Interviewer: A tryptophan on a strand stands out in this site on a short chain dehydrogenase family protein from Mycobacterium avium complex.

The target is: MKSVFITGAGSGMGREGAKLFHAKGWRVGAVDRNDDGLTTLQQELGGDRLWTRAVDVTDKAALDGALADFCSGNAGGGLDMMWNNAGVGESGWFEDVPYDAAMRLVDVNYKAVLTGAYGALPYLKKTPAA

The starting minibinder is: SSSSTLLALIVFRDGDDIPMASVVEDEDGNFEIYIDGPPRDDDDERDELREELREIFDRYKGDDN

Folding the sequences together gives this model.
């Protein structure tokens, strides 16, 4: 059984990705900082092959812990796919975008995307059982 | 960049390789999926992934989001 870990999986493109891979028979790890979307995802897909946790991807320790915990439930302790969404945006004129919102955009869309990719690498490198 | 926007970075196992798919939105609003990794003789799984990703992102863009 193949496995995927998806960030931002409570809404939007991440949620659609979670549903797609779940329908393909994969084990899906779905994280989002907003627990409400994860709860409705569980209600829609059921508990089979779906693992969820409320995680802010800018918290590297929490993301690493969620990856470790999800992967520990996979055969061989590995991972087949790491899907990092860069889905936050701010619109408006520069003068109207708060500094903290602009900095969070960078943290989520670029830093956390790379942190997730590199954090998943040890699990992606594990050899599946022959 | 004003010419492309990164929407997702997906790292996945493909045989003995670990390629990376980058999903971007170009300046015309089209989605492009770039898969960076060693070429393979049989790319059916990568082609299927590319089409699935395009379908997901096209559907999401087609919604008023």
């Amino acid at each position: 059984m193949k496995s995927v870990f998806i960030t931002g999986a409570g809404s939007g493109m991440g949620r659609e990705g979670a549903k797609l891979f779940h329908a393909k028979g994969w084990r899906v790890g779905a994280v989002d900082r907003n627990d409400d979307g994860l709860t409705t995802l569980q209600q829609e897909l059921g508990g089979d092959r779906l693992w969820t946790r409320a995680v802010d991807v800018t918290d590297k320790a929490a993301l690493d812990g969620a990856l470790a915990d999800f992967c520990s439930g996979n055969a061989g302790g590995g991972l087949d796919m790491m899907w990092n969404n860069a889905g936050v945006g701010e619109s408006g004129w520069f003068e109207d975008v708060p500094y903290d919102a602009a900095m969070r955009l960078v943290d989520v869309n670029y830093k956390a995307v790379l942190t997730g990719a590199y954090g998943a690498l040890p699990y992606l490198k594990k050899t599946p059982a022959a | 960049s004003s010419s492309s926007t990164l929407l997702a970075l997906i790292v996945f196992r493909d045989g003995d390789d670990i390629p990376m798919a980058s999903v971007v939105e170009d300046e015309d609003g089209n989605f492009e999926i770039y898969i960076d990794g060693p070429p393979r003789d049989d790319d059916d799984e990568r082609d299927e992934l590319r089409e699935e990703l395009r379908e997901i992102f096209d559907r999401y863009k087609g919604d008023d989001n």

How do they meet?

Designer: The binder's first strand pairs with the target strand bearing that tryptophan, W83, while its helix lies across target M13, L20 and W83. Binder R13 forms a salt bridge with target D80. All structures and outcomes here are computed predictions, with no laboratory measurement behind them.

Interviewer: The first round makes the binder replacements S2→P, D36→E and D64→N. What happens?

Designer: Together they are predicted to be beneficial, giving a new running best. None of these positions holds a steady contact with the target before or after, so the interface offers no explanation.

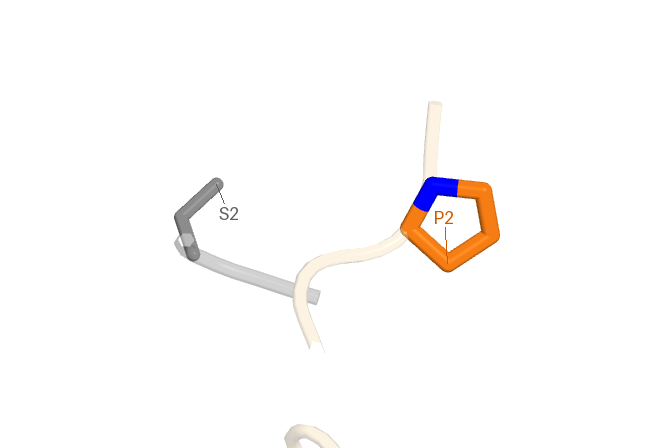
S2→P has no target residue near enough to draw; close-ups show old side chains in gray, new ones in orange and target residues in blue. Each close-up shows one of several predicted models, with close polar atoms joined by dashes; the text counts only contacts that most of the models share.

Interviewer: What about F12→Y, R13→I, E52→K and L53→R?

Designer: That set is predicted to be strongly deleterious. The binder cannot be placed reliably, so only the old contacts offer clues. Isoleucine cannot keep the salt bridge to target D80, lysine would face the like charge of target K24, and arginine would put a charge where leucine covered target W83.

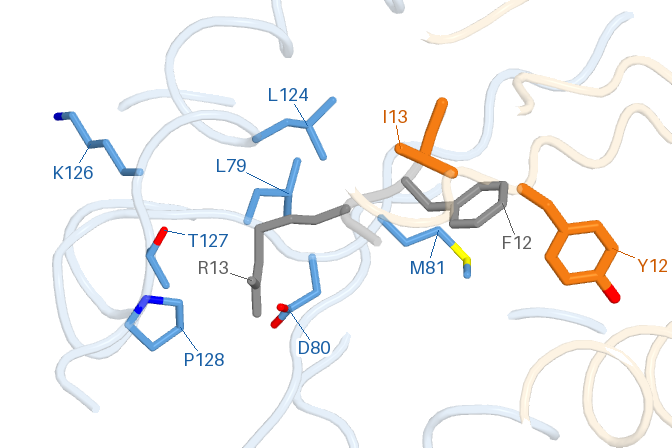
R13→I and F12→Y are overlaid on the earlier pose near target D80, M81 and P128.

Interviewer: And L6→M, R13→K, I18→E and F57→S?

Designer: Far inferior by the score, again with no dependable pose. Lysine preserves the charge at position 13, but binder I18 lay against target L121, L124 and K125, and binder F57 against target M13 and W83. Glutamate and serine probably suit those largely oily patches poorly.

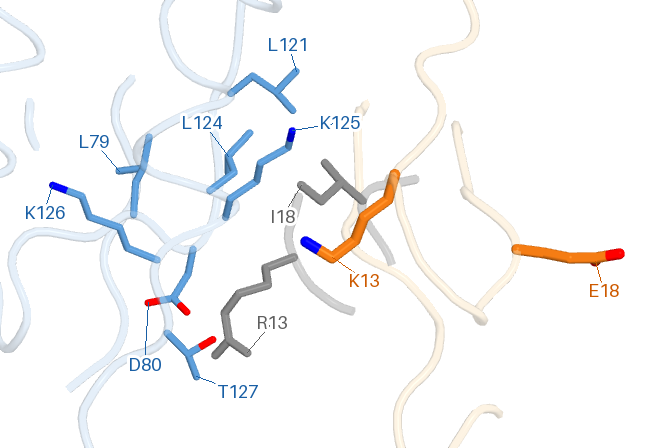
R13→K and I18→E are overlaid on the earlier pose beside target D80, L121 and L124.

Interviewer: How do L9→H, R13→H, E48→Y and Y60→L fare?

Designer: They are predicted to diminish binding sharply. Binder H9 retains strand pairing with target N84, and binder L60 reaches target L20 and W83. However, positions 13 and 48 lose their salt bridges to target D80 and K24, respectively. The loss at D80 may matter, though this round doesn't isolate it.

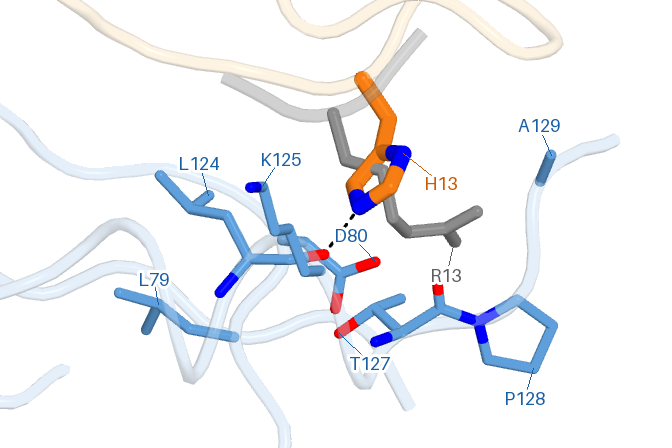
R13→H is shown with target D80, L124 and T127.

Interviewer: What comes of L6→T, V11→W, F12→K and Y60→N?

Designer: The combination is predicted to be highly deleterious, and its placement is uncertain. Binder V11 fitted against target A117 and L124, where tryptophan may be too bulky. Binder F12 and Y60 also give up rings that rested on target M81 and M13.

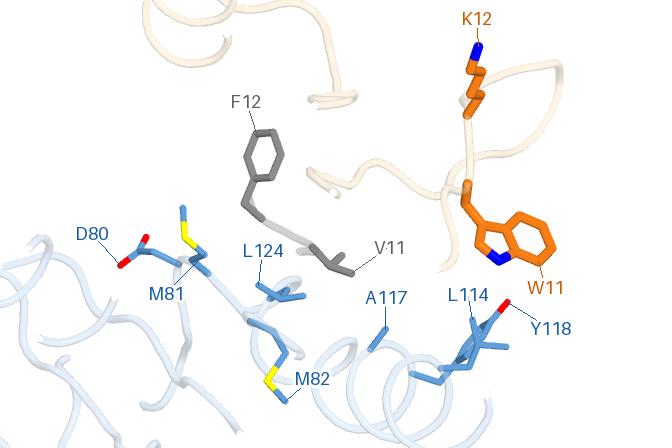
V11→W and F12→K are superposed on the earlier pose near target M81, A117 and L124.

Interviewer: What does E52→D do alone?

Designer: It is predicted to boost binding and joins the running best. This helix position still touches target L20 and keeps its salt bridge to target K24. Elsewhere, binder A8, E55 and I56 gain contacts with target W83, L20 and G17, respectively, suggesting that the shorter acid lets the binder settle closer.

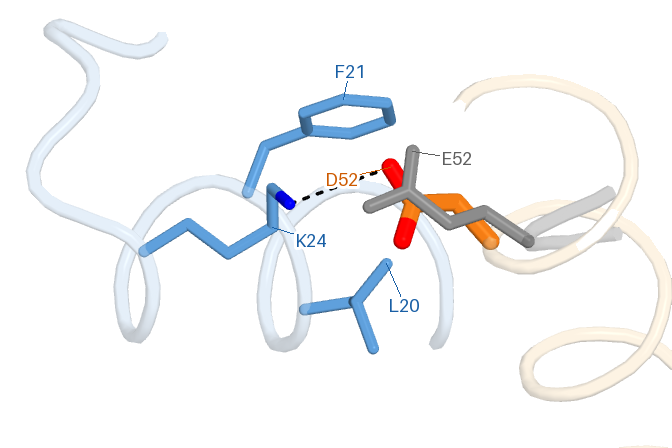
E52→D appears beside target L20, F21 and K24.

Interviewer: Then E48→L, D52→F, F57→Y and N65→D?

Designer: By the score, this is inferior to the running best. Binder F52 adds contact with target F21, and binder Y57 stays on target M13, but both salt bridges to target K24 disappear, as does the one from binder E45 to target K2. The added nonpolar contact may not repay those losses.

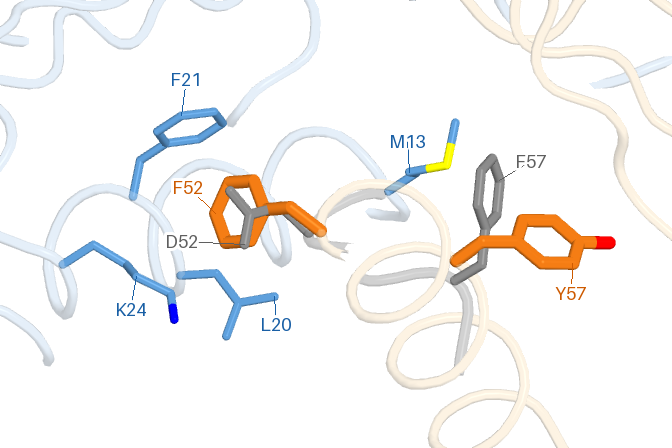
D52→F and F57→Y are shown with target M13, L20, F21 and K24.

Interviewer: And I56→Y by itself?

Designer: It is predicted to diminish binding greatly. Isoleucine nestled among target E16, G17, L20 and W83. Tyrosine gains a hydrogen bond to the backbone of target M13, but binder positions 52, 55 and 56 all lose their packing against target L20. The larger ring probably wedges the helices apart.

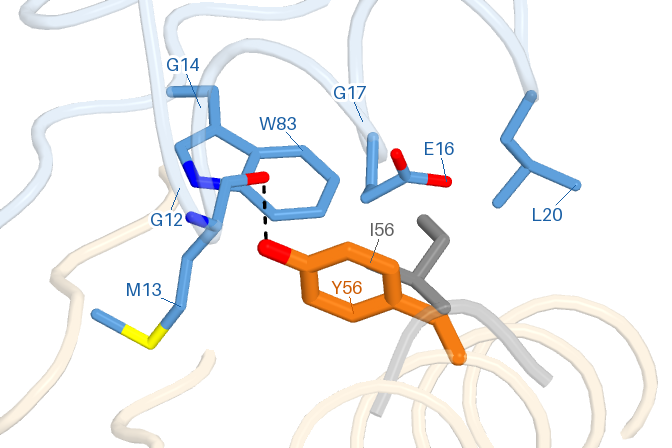
I56→Y is drawn among target M13, E16, G17, L20 and W83.

Interviewer: Where do A8→S, V11→T and D52→F lead?

Designer: To a design inferior by the score. Serine adds hydrogen bonds to target W83 and N85. Threonine keeps the strand pairing but loses valine's contacts with target A117 and L124, perhaps because its hydroxyl suits that nonpolar spot poorly. The salt bridges to target K2 and K24 also vanish, so the cause may be shared.

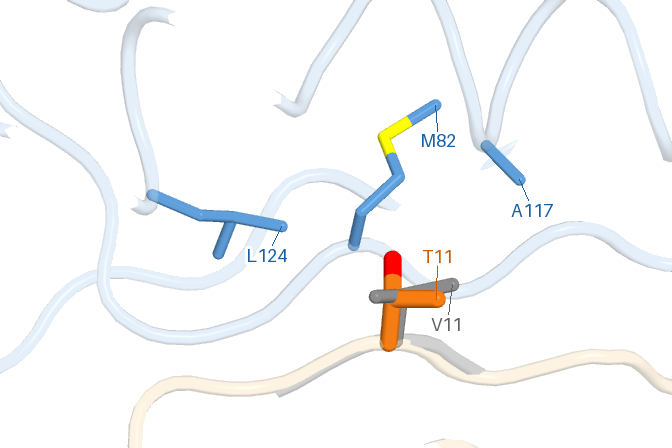
V11→T is shown against target M82, A117 and L124.

Interviewer: What about L7→Y, I10→F, E48→L and D52→E?

Designer: These are predicted to be strongly deleterious. Both new rings keep their predecessors' contacts, yet binder A8 and L53 come off target W83, possibly crowded out by phenylalanine. Position 48 loses its salt bridge to target K24, and the favorable shortening at position 52 is undone.

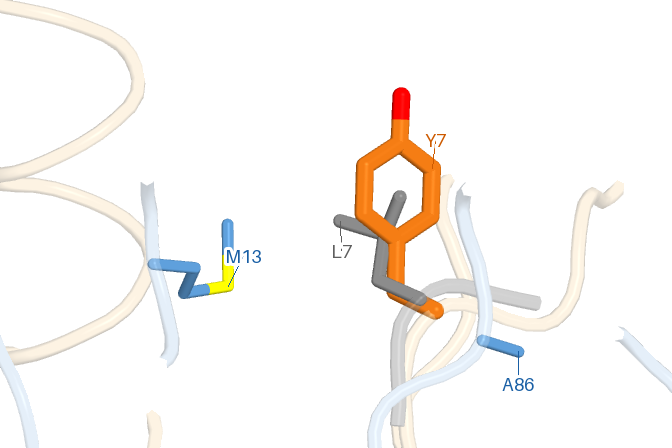
L7→Y appears with target M13 and A86.

Interviewer: How does the single replacement F12→S compare?

Designer: It is far inferior by the score. Serine still touches target M81, while binder L49 leaves it and binder E45 loses its salt bridge to target K2. A small polar side chain presumably covers the methionine much less well than a phenyl ring.

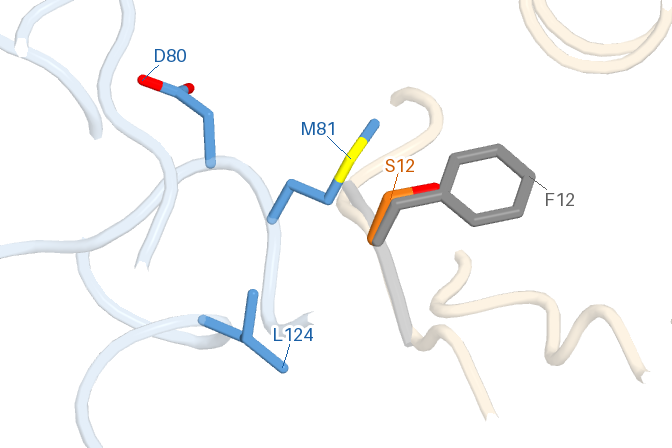
F12→S is drawn beside target D80, M81 and L124.

Interviewer: And F31→L, I33→V, E48→M and D63→A?

Designer: This group is predicted to be beneficial, and all four enter the running best. Methionine merely grazes target K24, so the salt bridge from position 48 appears dispensable. The other three have no lasting target contact, though binder I56 now reaches target M13. Subtle repacking is possible, but no single replacement can take the credit.

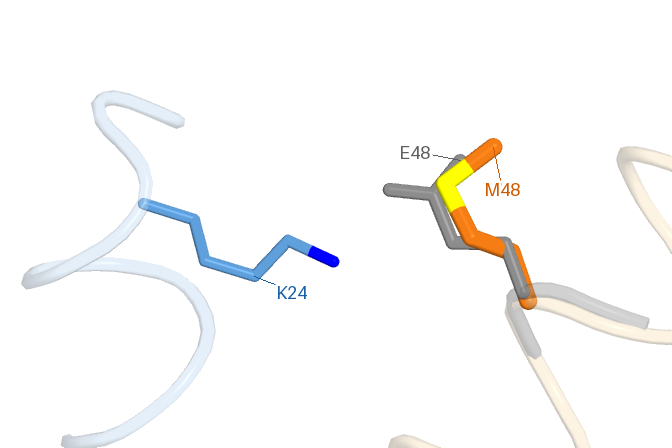
E48→M is shown with target K24.

Interviewer: What does D41→E change?

Designer: It is predicted to be neutral, so the running best stands. Neither acid engages the target from this loop, and a new contact between binder V11 and target M82 brings no evident advantage.

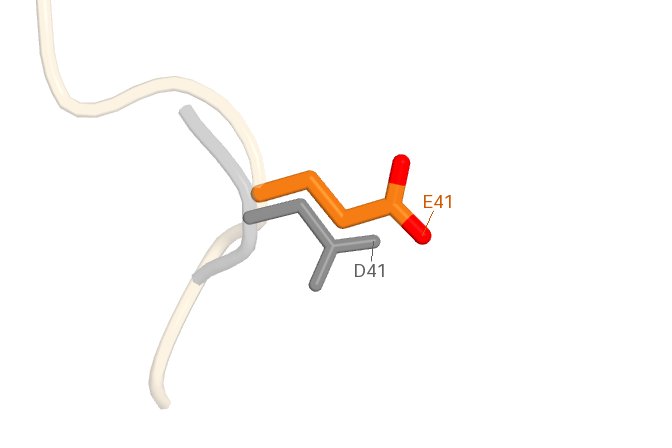
D41→E is shown with no target residue close enough to include.

Interviewer: How about P19→A, E45→D and N65→Q?

Designer: They are about level by the score and aren't kept. Loop positions 19 and 65 stay off the target. Position 45 loses its salt bridge to target K2, and binder L49 leaves target M81, so neither contact seems essential. That suggests the earlier F12→S penalty came from losing the ring itself.

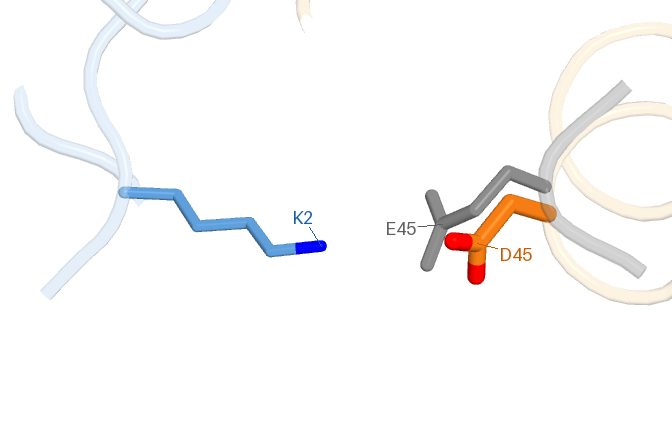
E45→D is drawn with target K2.

Interviewer: What follows from L9→D, E45→D and R59→A?

Designer: The trio is predicted to diminish binding. Binder D9 keeps its hydrogen bonds to target N84, binder D45 only brushes target K2, and binder A59 still meets target E16. A plausible cost is placing the charge of D9 against nonpolar target V113.

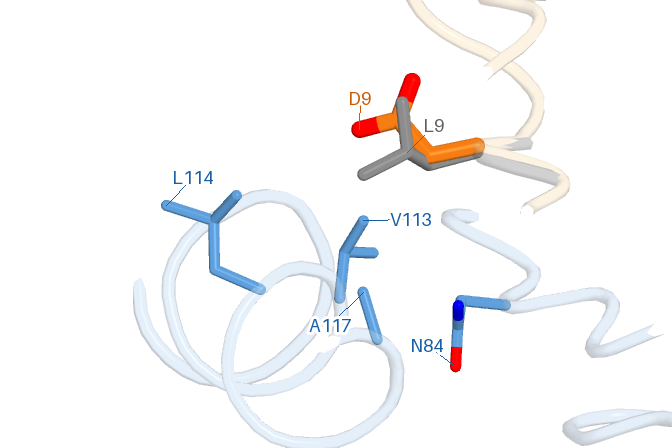
L9→D appears among target N84, V113, L114 and A117.

Interviewer: And L6→K, L9→A, R13→E and Y60→W?

Designer: Those are predicted to be severely deleterious. Binder E13 keeps backbone pairing with target D80 but now shares its charge, losing the salt bridge as well as hydrogen bonds to the backbone of target L124 and K126. Alanine falls short of target V113, and binder L7 unpairs from target A86. Tryptophan preserves tyrosine's contacts, so the trouble probably lies along the strand and its adjoining loop.

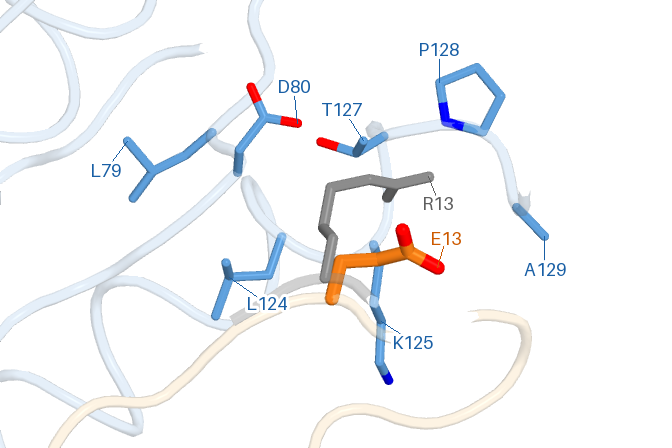
R13→E is shown near target D80, L124, T127 and P128.

Interviewer: What happens with just I10→N?

Designer: It is predicted to diminish binding drastically, and no reliable pose emerges. Isoleucine lay against target M81 and W83 in the middle of the paired strand. Asparagine is polar and less inclined to form strands, so it may undermine both packing and pairing.

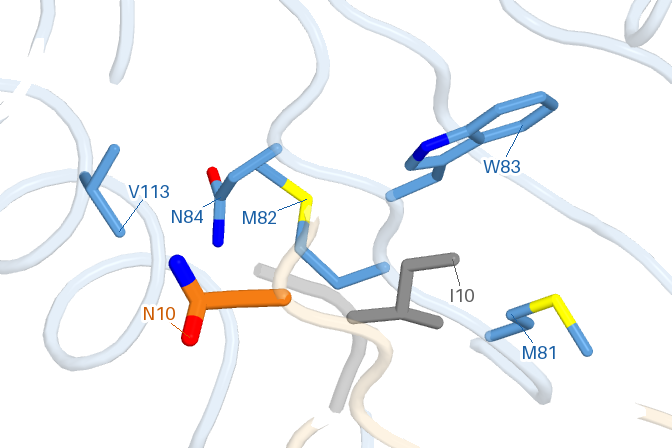
I10→N is overlaid on the earlier pose beside target M81, W83 and N84.

Interviewer: And L53→E, E55→R and Y60→M?

Designer: By the score, that variant is far inferior. Positions 55 and 60 keep their target partners, but glutamate loses leucine's contact with target W83. Uncovering that ring may outweigh a new salt bridge between binder R59 and target E16.

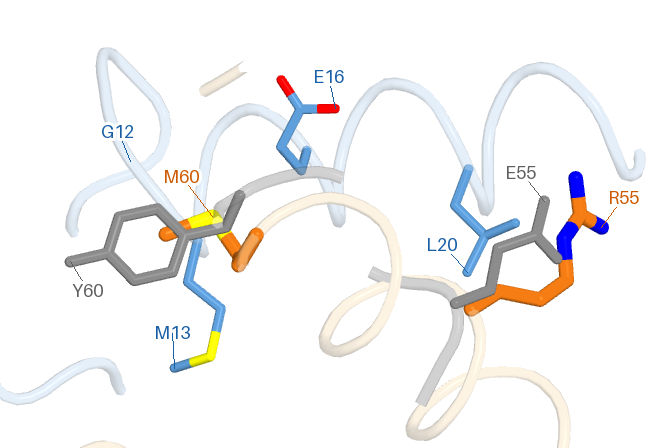
Y60→M and E55→R are drawn with target G12, M13, E16 and L20.

Interviewer: Which design is best overall?

Designer: The one from round twelve, carrying S2→P, F31→L, I33→V, D36→E, E48→M, E52→D, D63→A and D64→N. It is far superior to the start by the score, with a confidently predicted interface.

Its sequence is: SPSSTLLALIVFRDGDDIPMASVVEDEDGNLEVYIEGPPRDDDDERDMLREDLREIFDRYKGANN

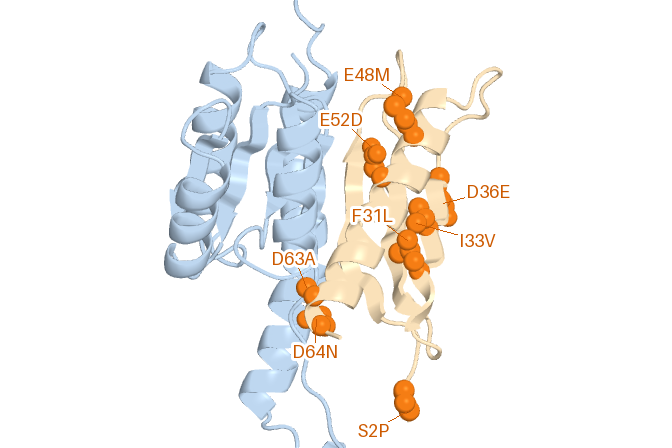
The final complex shows the target in pale blue and the binder in pale orange, with side chains that differ from the start as orange spheres.

Interviewer: So what does this target want from a binder?

Designer: The predictions favor a strand paired along target D80 to A86 and lined with nonpolar side chains. The clearest evidence is for binder I10, against target M81 and W83, and binder F12, against M81, where single polar replacements are very costly. Grouped replacements also support keeping binder L9, V11 and I18 against the target's helical surface, and R13 to reach both target D80 and the nearby backbone.

On the binder helix, they favor leucine at 53 over target W83, isoleucine rather than bulky tyrosine at 56, and the shorter acid, aspartate, at 52 beside target K24. The salt bridges from binder positions 45 and 48 look optional. The things to avoid appear to be charges on oily patches and large rings in snug spaces, even when they bring an extra hydrogen bond.